# Exploring a minibinder interface with a DUF2384 protein

The target is a DUF2384 domain-containing protein from an unclassified Arthrobacter.

Target sequence: MSDGPEVIAQRLLTLLGDDVVAALLDVSTGEPGRWAIGQEVPNEEYLVKLADLDTLAGHLRTAFTPAQARLWLEGHDAHLNDRPIDVYRREGSAAVIEAIRAHEQGAFA

Starting binder: NELEAMSLLADHLVKYPPPPNSPKRVIRTLRRIVKILKKLIKEFKKAMKKGGASKKDKKLLKRAEKLLKKLEKILKRMEKASQ

Every structure and binding outcome here is a prediction drawn from a modelled interface, not a measurement.

## Helices 1 and 2 and their connecting loop

Problem, round 1: The starting binder has no reliable placement on the target, so its contacts are unknown. What does L8→I + V26→R + R32→Y do across helices 1 and 2?

Solution: The modelled interface deteriorates, leaving the starting design as the current lead. The variant cannot be placed reliably either, so contacts offer no explanation.

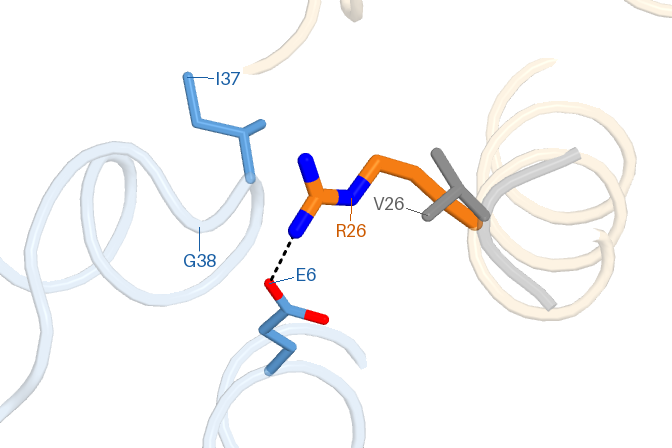
V26→R in an overlay near target E6, I37 and G38, with the old side chain gray, the new one orange and target residues blue. Throughout, dashed lines are the polar contacts of just the one model drawn; some don't hold up in repeat predictions, and the text doesn't count them.

Problem, round 2: L9→F + L13→F + R32→E puts two aromatic rings on helix 1 and reverses a charge on helix 2. How does the binder fare?

Solution: Its modelled interface deteriorates. Despite the larger hydrophobic side chains, no definite binding arrangement emerges.

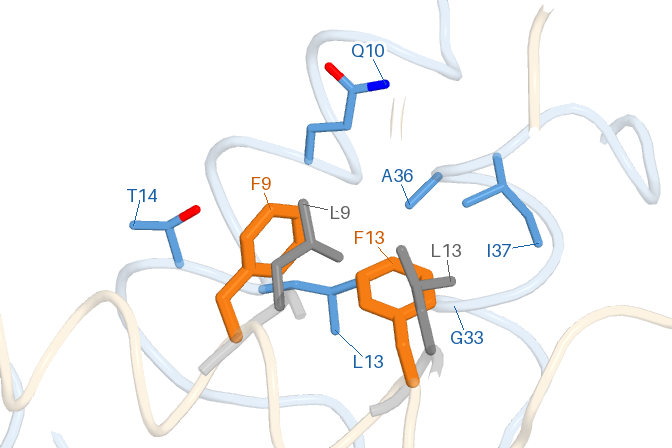
L9→F + L13→F with target Q10, L13, T14 and I37.

Problem, round 3: What about A5→Q + L13→M + V26→I, which adds an amide and a flexible methionine to helix 1 and a little bulk to helix 2?

Solution: The modelled interface deteriorates here too, and the docking is too uncertain to say why.

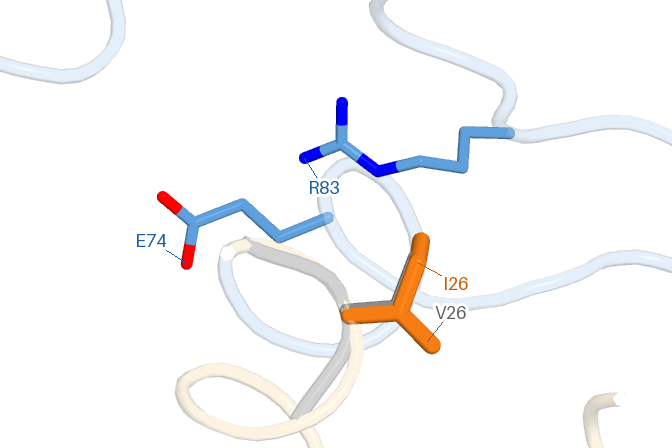
V26→I in an overlay near target E74 and R83.

Problem, round 4: M6→I + L8→I + R25→Q places two β-branched residues in helix 1 and removes a positive charge from helix 2. What follows?

Solution: The modelled interface deteriorates, with the placement still unresolved. Isoleucine favors helices less than methionine or leucine does, which may contribute.

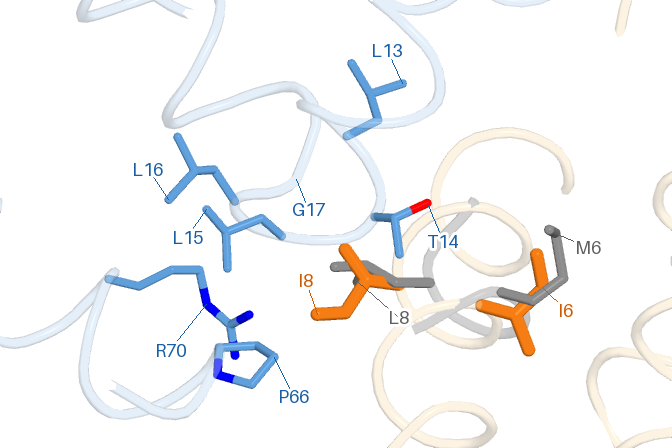
M6→I + L8→I with target T14, L15, P66 and R70.

Problem, round 5: How does L8→I + H12→K fare, changing neighboring turns of helix 1 and adding a positive charge?

Solution: Again the modelled interface deteriorates, without trustworthy contacts to interpret. L8→I recurs in these setbacks, but never alone, so it cannot take the blame.

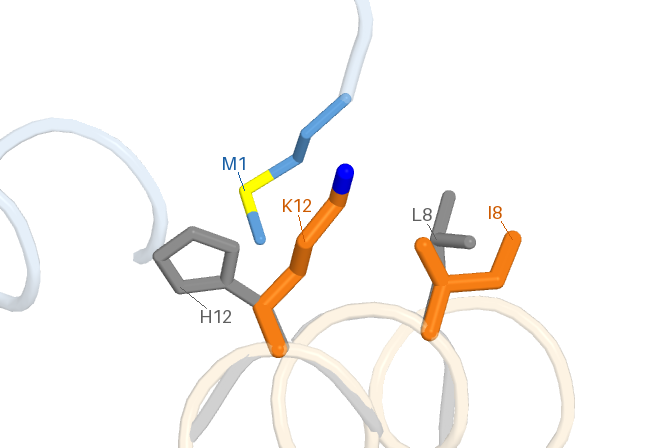
L8→I + H12→K in an overlay near target M1.

Problem, round 6: L8→K + L13→M + V26→E turns a hydrophobic site on each of the first two helices into a charged one and adds a methionine. What is the effect?

Solution: A deterioration of the modelled interface. The binder's position stays uncertain, so neither charge can be assigned a partner.

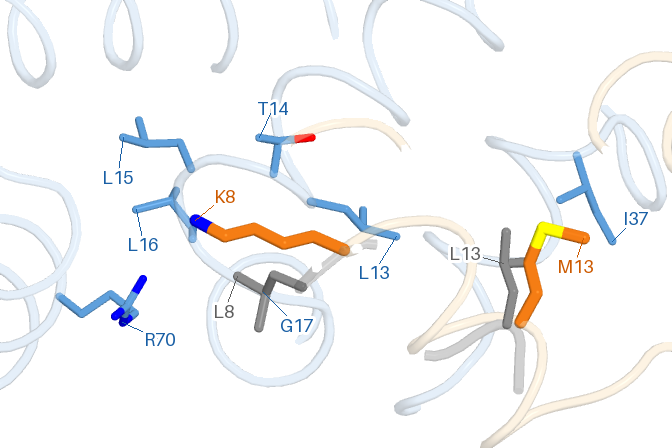
L8→K + L13→M with target L13, T14, I37 and R70.

Problem, round 7: What happens with M6→Y + L13→E + P18→A + R32→H, which alters both helices and removes a rigid proline from the loop between them?

Solution: The modelled interface deteriorates, and the starting design remains the current lead. With no settled docking, the cause is unknown.

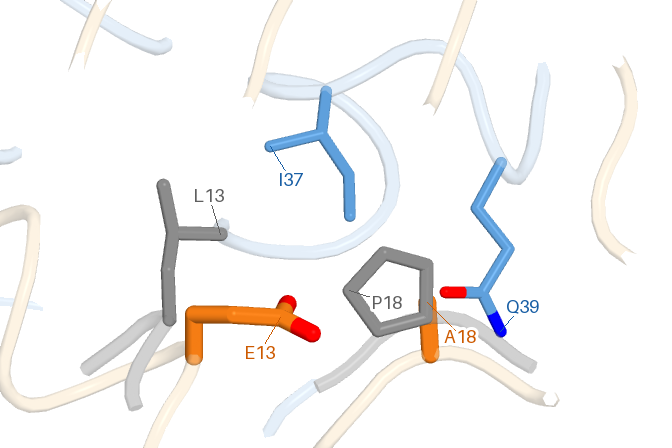
L13→E + P18→A with target I37 and Q39.

## Helix 3

Problem, round 8: K56→A + R63→E removes one positive charge from helix 3 and reverses another. Neither old residue has known target contacts. Does it matter?

Solution: The modelled interface improves, and this variant becomes the current lead. The binder now has a credible placement, yet neither A56 nor E63 consistently touches the target. Contacts do not explain the gain. Reducing the binder's considerable positive charge might act indirectly, perhaps by easing repulsion within its helical bundle.

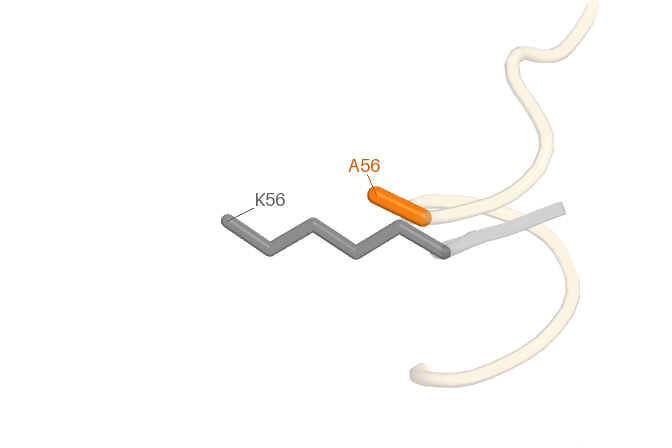
K56→A, with no target residue close enough to draw.

## Around target L13, T14 and I37

Problem, round 9: Loop residue P18 rests against target I37. On helix 2, R25 hydrogen-bonds to the backbone of target G38, and I33 grazes target I37. What does P18→V + R25→Y + I33→F do?

Solution: The modelled interface deteriorates sharply, and the binder loses its defined placement. Loosening the loop, removing arginine's hydrogen bond or crowding in a ring could each be responsible.

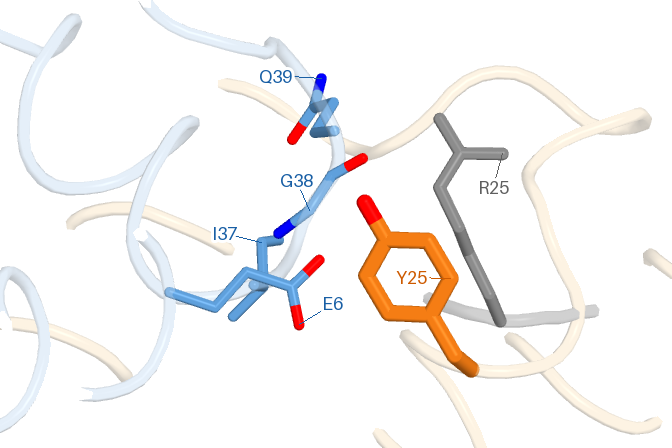
R25→Y in an overlay near target E6, I37, G38 and Q39.

Problem, round 10: Binder L9 nestles against target Q10, L13 and T14, R25 bonds to target G38, and V26 meets target I37 and Q39. How does L9→I + R25→V + V26→P fare?

Solution: There is a large deterioration of the modelled interface, with no dependable docking left. All three replacements disturb contacting residues. Valine's side chain cannot hydrogen-bond, and proline may distort the beginning of helix 2.

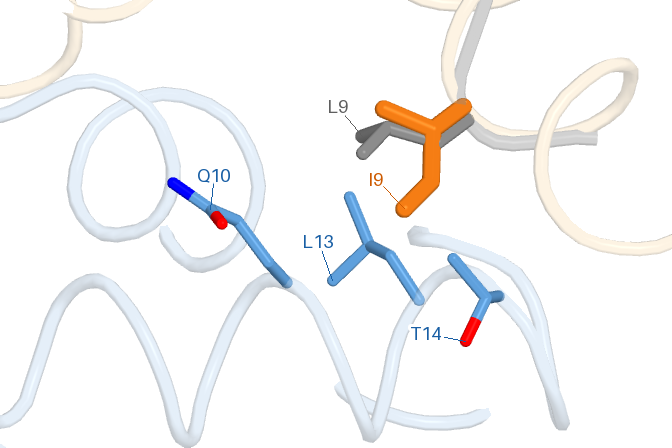
L9→I in an overlay near target Q10, L13 and T14.

Problem, round 11: On helix 1, L8 lies against target G17, and H12 against target L13, D18 and G33. On helix 2, L30 and I36 have no lasting target contact. What comes of L8→Q + H12→A + L30→F + I36→T?

Solution: The modelled interface improves greatly, and all four replacements enter the current lead. Q8 leans on target T14 and hydrogen-bonds to the backbone of target T14 and L15. A12 keeps contact with target L13, F30 brushes target I37, and T36 stays uninvolved. Elsewhere, binder L13 reaches target G33, while Y16 meets target D18 and hydrogen-bonds to target T29. R25 loses its bond to target G38.

Glutamine can satisfy exposed backbone carbonyls at the end of a target helix, which leucine cannot, and the small alanine may let helix 1 settle closer. Both are plausible reasons, though no replacement is tested alone.

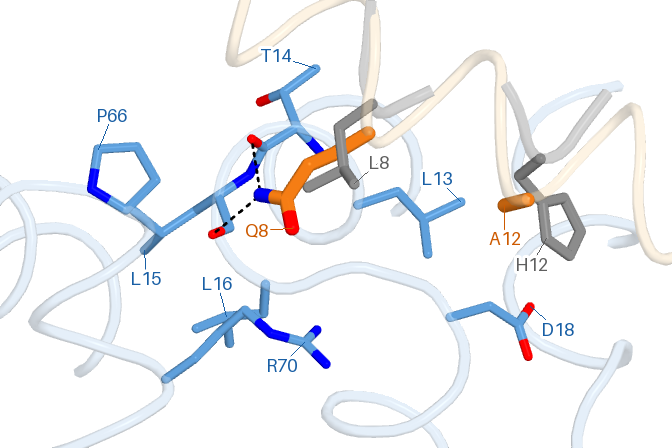
L8→Q + H12→A with target L13, T14, L15, D18 and R70.

Problem, round 12: Binder A5 touches target T14, and L9 contacts target Q10, L13 and T14. R25 now forms a salt bridge with target E6, while binder T29 sits against target I37. What is the effect of A5→V + L9→F + R25→K + T29→I?

Solution: The modelled interface deteriorates severely, and the placement becomes uncertain. Three larger side chains may overfill the contact surface, and lysine may not reproduce arginine's reach despite sharing its charge.

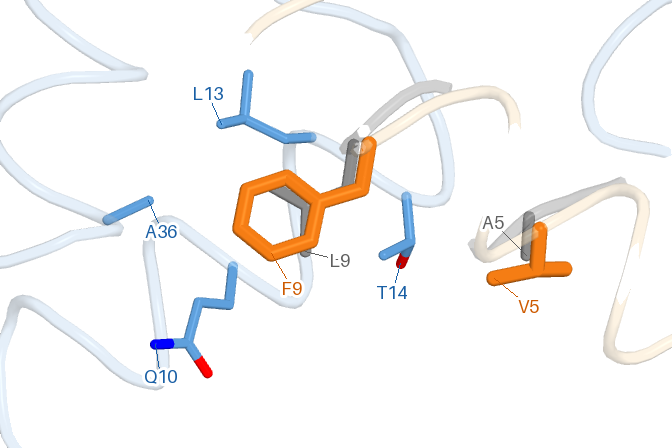
A5→V + L9→F with target Q10, L13, T14 and A36.

Problem, round 13: Q8 bonds to the backbone of target T14 and L15, A12 touches target L13, F30 skims target I37, and E63 has no regular target partner. What does Q8→D + A12→H + F30→L + E63→R do, adding an aspartate and restoring three starting residues?

Solution: A steep deterioration of the modelled interface follows, leaving no reliable docking. Aspartate is shorter than glutamine, cannot donate hydrogen bonds to carbonyls when charged, and might be repelled by target D18. The reversions also undo parts of both earlier gains, so the blame may be shared.

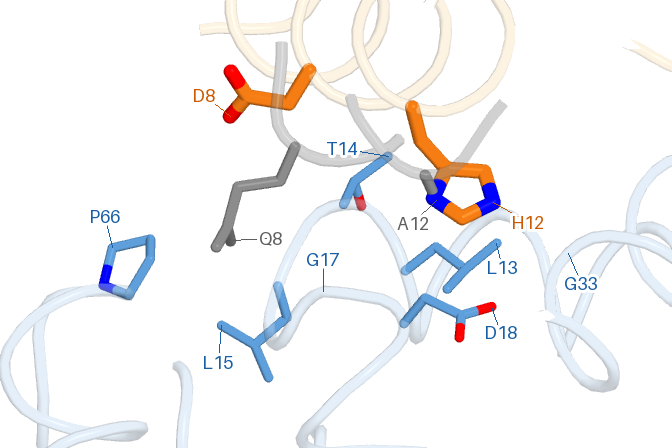
Q8→D + A12→H with target L13, T14, L15 and D18.

## The edges near target P66 and T29

Problem, round 14: Early in helix 1, A5 touches target T14 and M6 makes no persistent target contact. Loop residue Y16 lies against target D18, T29 and G30, hydrogen-bonding to that threonine. How does A5→Q + M6→Y + Y16→H turn out?

Solution: The modelled interface improves, making this the current lead. Q5 spans target T14 and P66, Y6 grazes target T14, and H16 stays against target T29 and G30 without the hydrogen bond. Q8 shifts its packing from target T14 to G17, and L9 lets go of target T14.

Glutamine's longer reach may usefully widen the interface, but contacts are both gained and lost, so the cause is unclear. A5→Q also featured in the setback of round 3, with different companions and an unplaced binder.

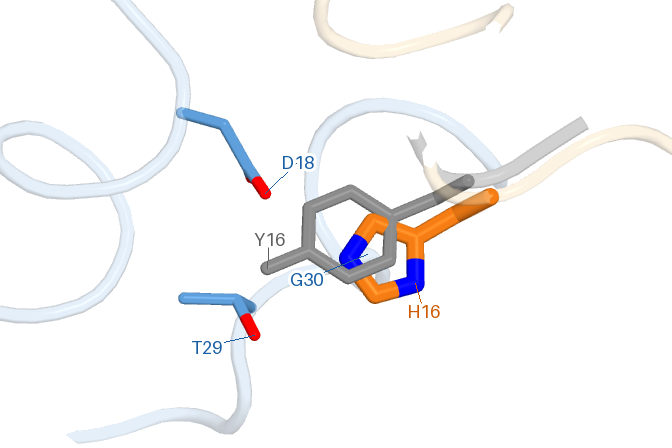
Y16→H with target D18, T29 and G30.

## From target R70 across to Q39

Problem, round 15: Q8 hydrogen-bonds to target R70 and the backbone of target T14 and L15, and touches target G17. I33 on helix 2 lightly contacts target Q10 and I37. What happens with Q8→S + I33→N?

Solution: The modelled interface deteriorates. S8 rests on target T14 without those hydrogen bonds, N33 keeps the same faint contacts, and L9 regains target T14. Serine is probably too short to replace glutamine's network, although a polar residue at position 33 could also weaken the binder's own packing.

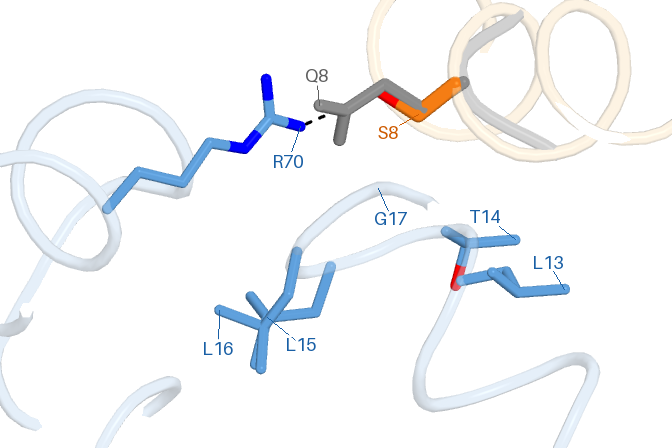
Q8→S with target T14, L15, G17 and R70.

Problem, round 16: Q8 holds that same network, L9 touches target Q10 and L13, P18 meets target I37, and R25 pairs with target E6. What does Q8→Y + L9→Y + P18→Q + R25→N bring?

Solution: The modelled interface deteriorates greatly, even though new contacts appear. Y9 adds target A36 and Q18 adds target Q39, while H16 and S22 gain hydrogen bonds to target D18 and Q39, respectively. Y8, however, engages target R70 without the backbone bonds, and N25 trades the salt bridge for glancing contact with target I37 and G38. The lost polar interactions may matter more than all the additions.

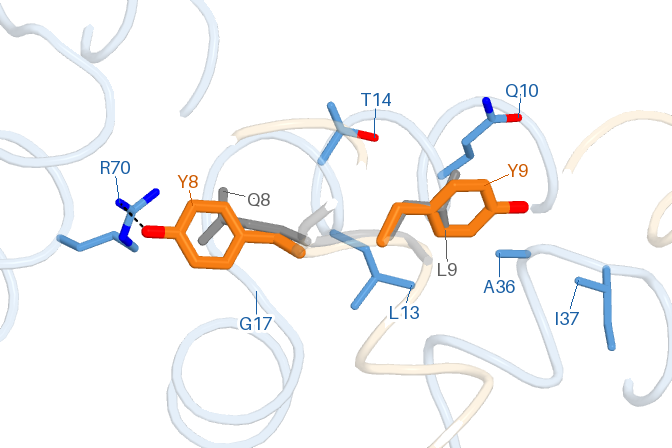
Q8→Y + L9→Y with target Q10, L13, A36 and R70.

Problem, round 17: Binder P18 and T29 both press on target I37. Further along helix 2, R32 brushes target Q10, and I33 brushes both of those target residues. How does P18→F + T29→E + R32→Y + I33→N fare?

Solution: The deterioration of the modelled interface is large, and the binder can no longer be placed with confidence. A charged glutamate beside hydrophobic target I37 is one plausible cost, and a bulky ring in place of the loop proline is another.

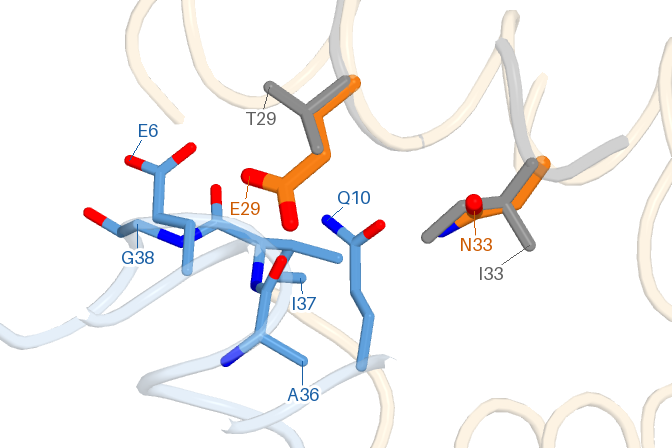
T29→E + I33→N in an overlay near target E6, Q10 and I37.

Problem, round 18: In the loop, H16 lies against target T29 and G30, while P19 only just reaches target Q39. What results from H16→L + P19→Q?

Solution: The modelled interface deteriorates, so the current lead stands. L16 contacts target G30 and G33, Q19 settles against target Q39, and V26 picks up target G38, but P18 loses target I37. The loop probably shifts, giving up a useful hydrophobic contact.

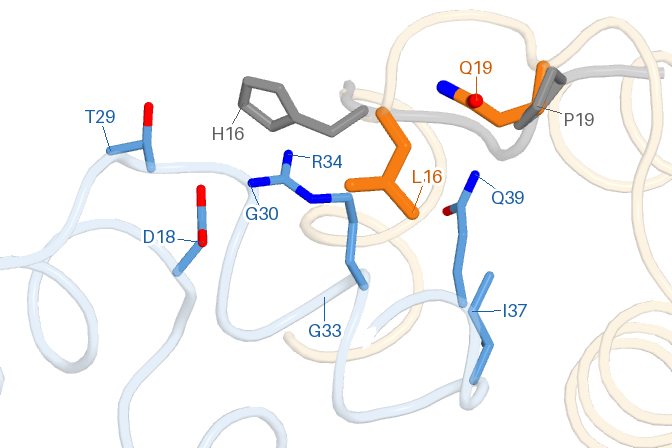
H16→L + P19→Q with target T29, G30, G33, I37 and Q39.

## The whole interface

The best design is the one from round 14, with a confidently predicted interface that is greatly improved over the start. It carries A5→Q + M6→Y + L8→Q + H12→A + Y16→H + L30→F + I36→T + K56→A + R63→E.

Final binder: NELEQYSQLADALVKHPPPPNSPKRVIRTFRRIVKTLKKLIKEFKKAMKKGGASKADKKLLKEAEKLLKKLEKILKRMEKASQ

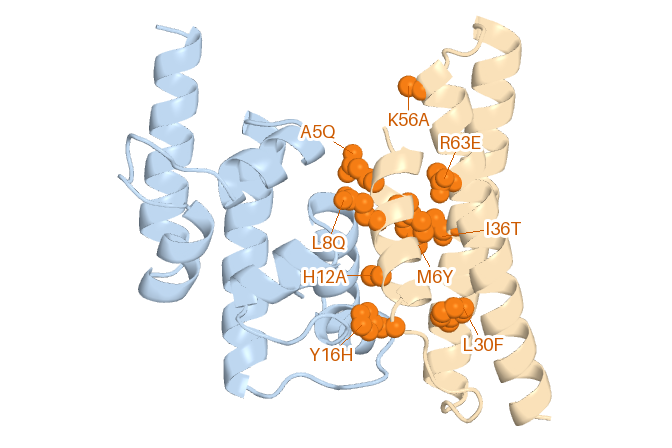
The final complex, with the target pale blue, the binder pale orange and side chains that differ from the start as orange spheres.

On helix 1, the predictions favor glutamine at position 8, long enough to hydrogen-bond with target R70 and the backbone of target T14 and L15. Beside it, they favor leucine at 9 and a small alanine at 12 against target L13, with Q5 extending to target P66.

Around target I37, they favor an uncharged, mostly hydrophobic cluster of binder L13, P18, V26, T29 and F30. At the edges, R25 supplies a positive partner for target E6, and H16 covers target T29 and G30. A less positive helix 3 appears to help indirectly.

Because the replacements come in groups, these individual preferences remain inferences. The predictions favor avoiding combinations that put short or aromatic side chains at position 8, rings at position 9 or a charge against target I37, as well as those that remove R25 or the loop prolines P18 and P19.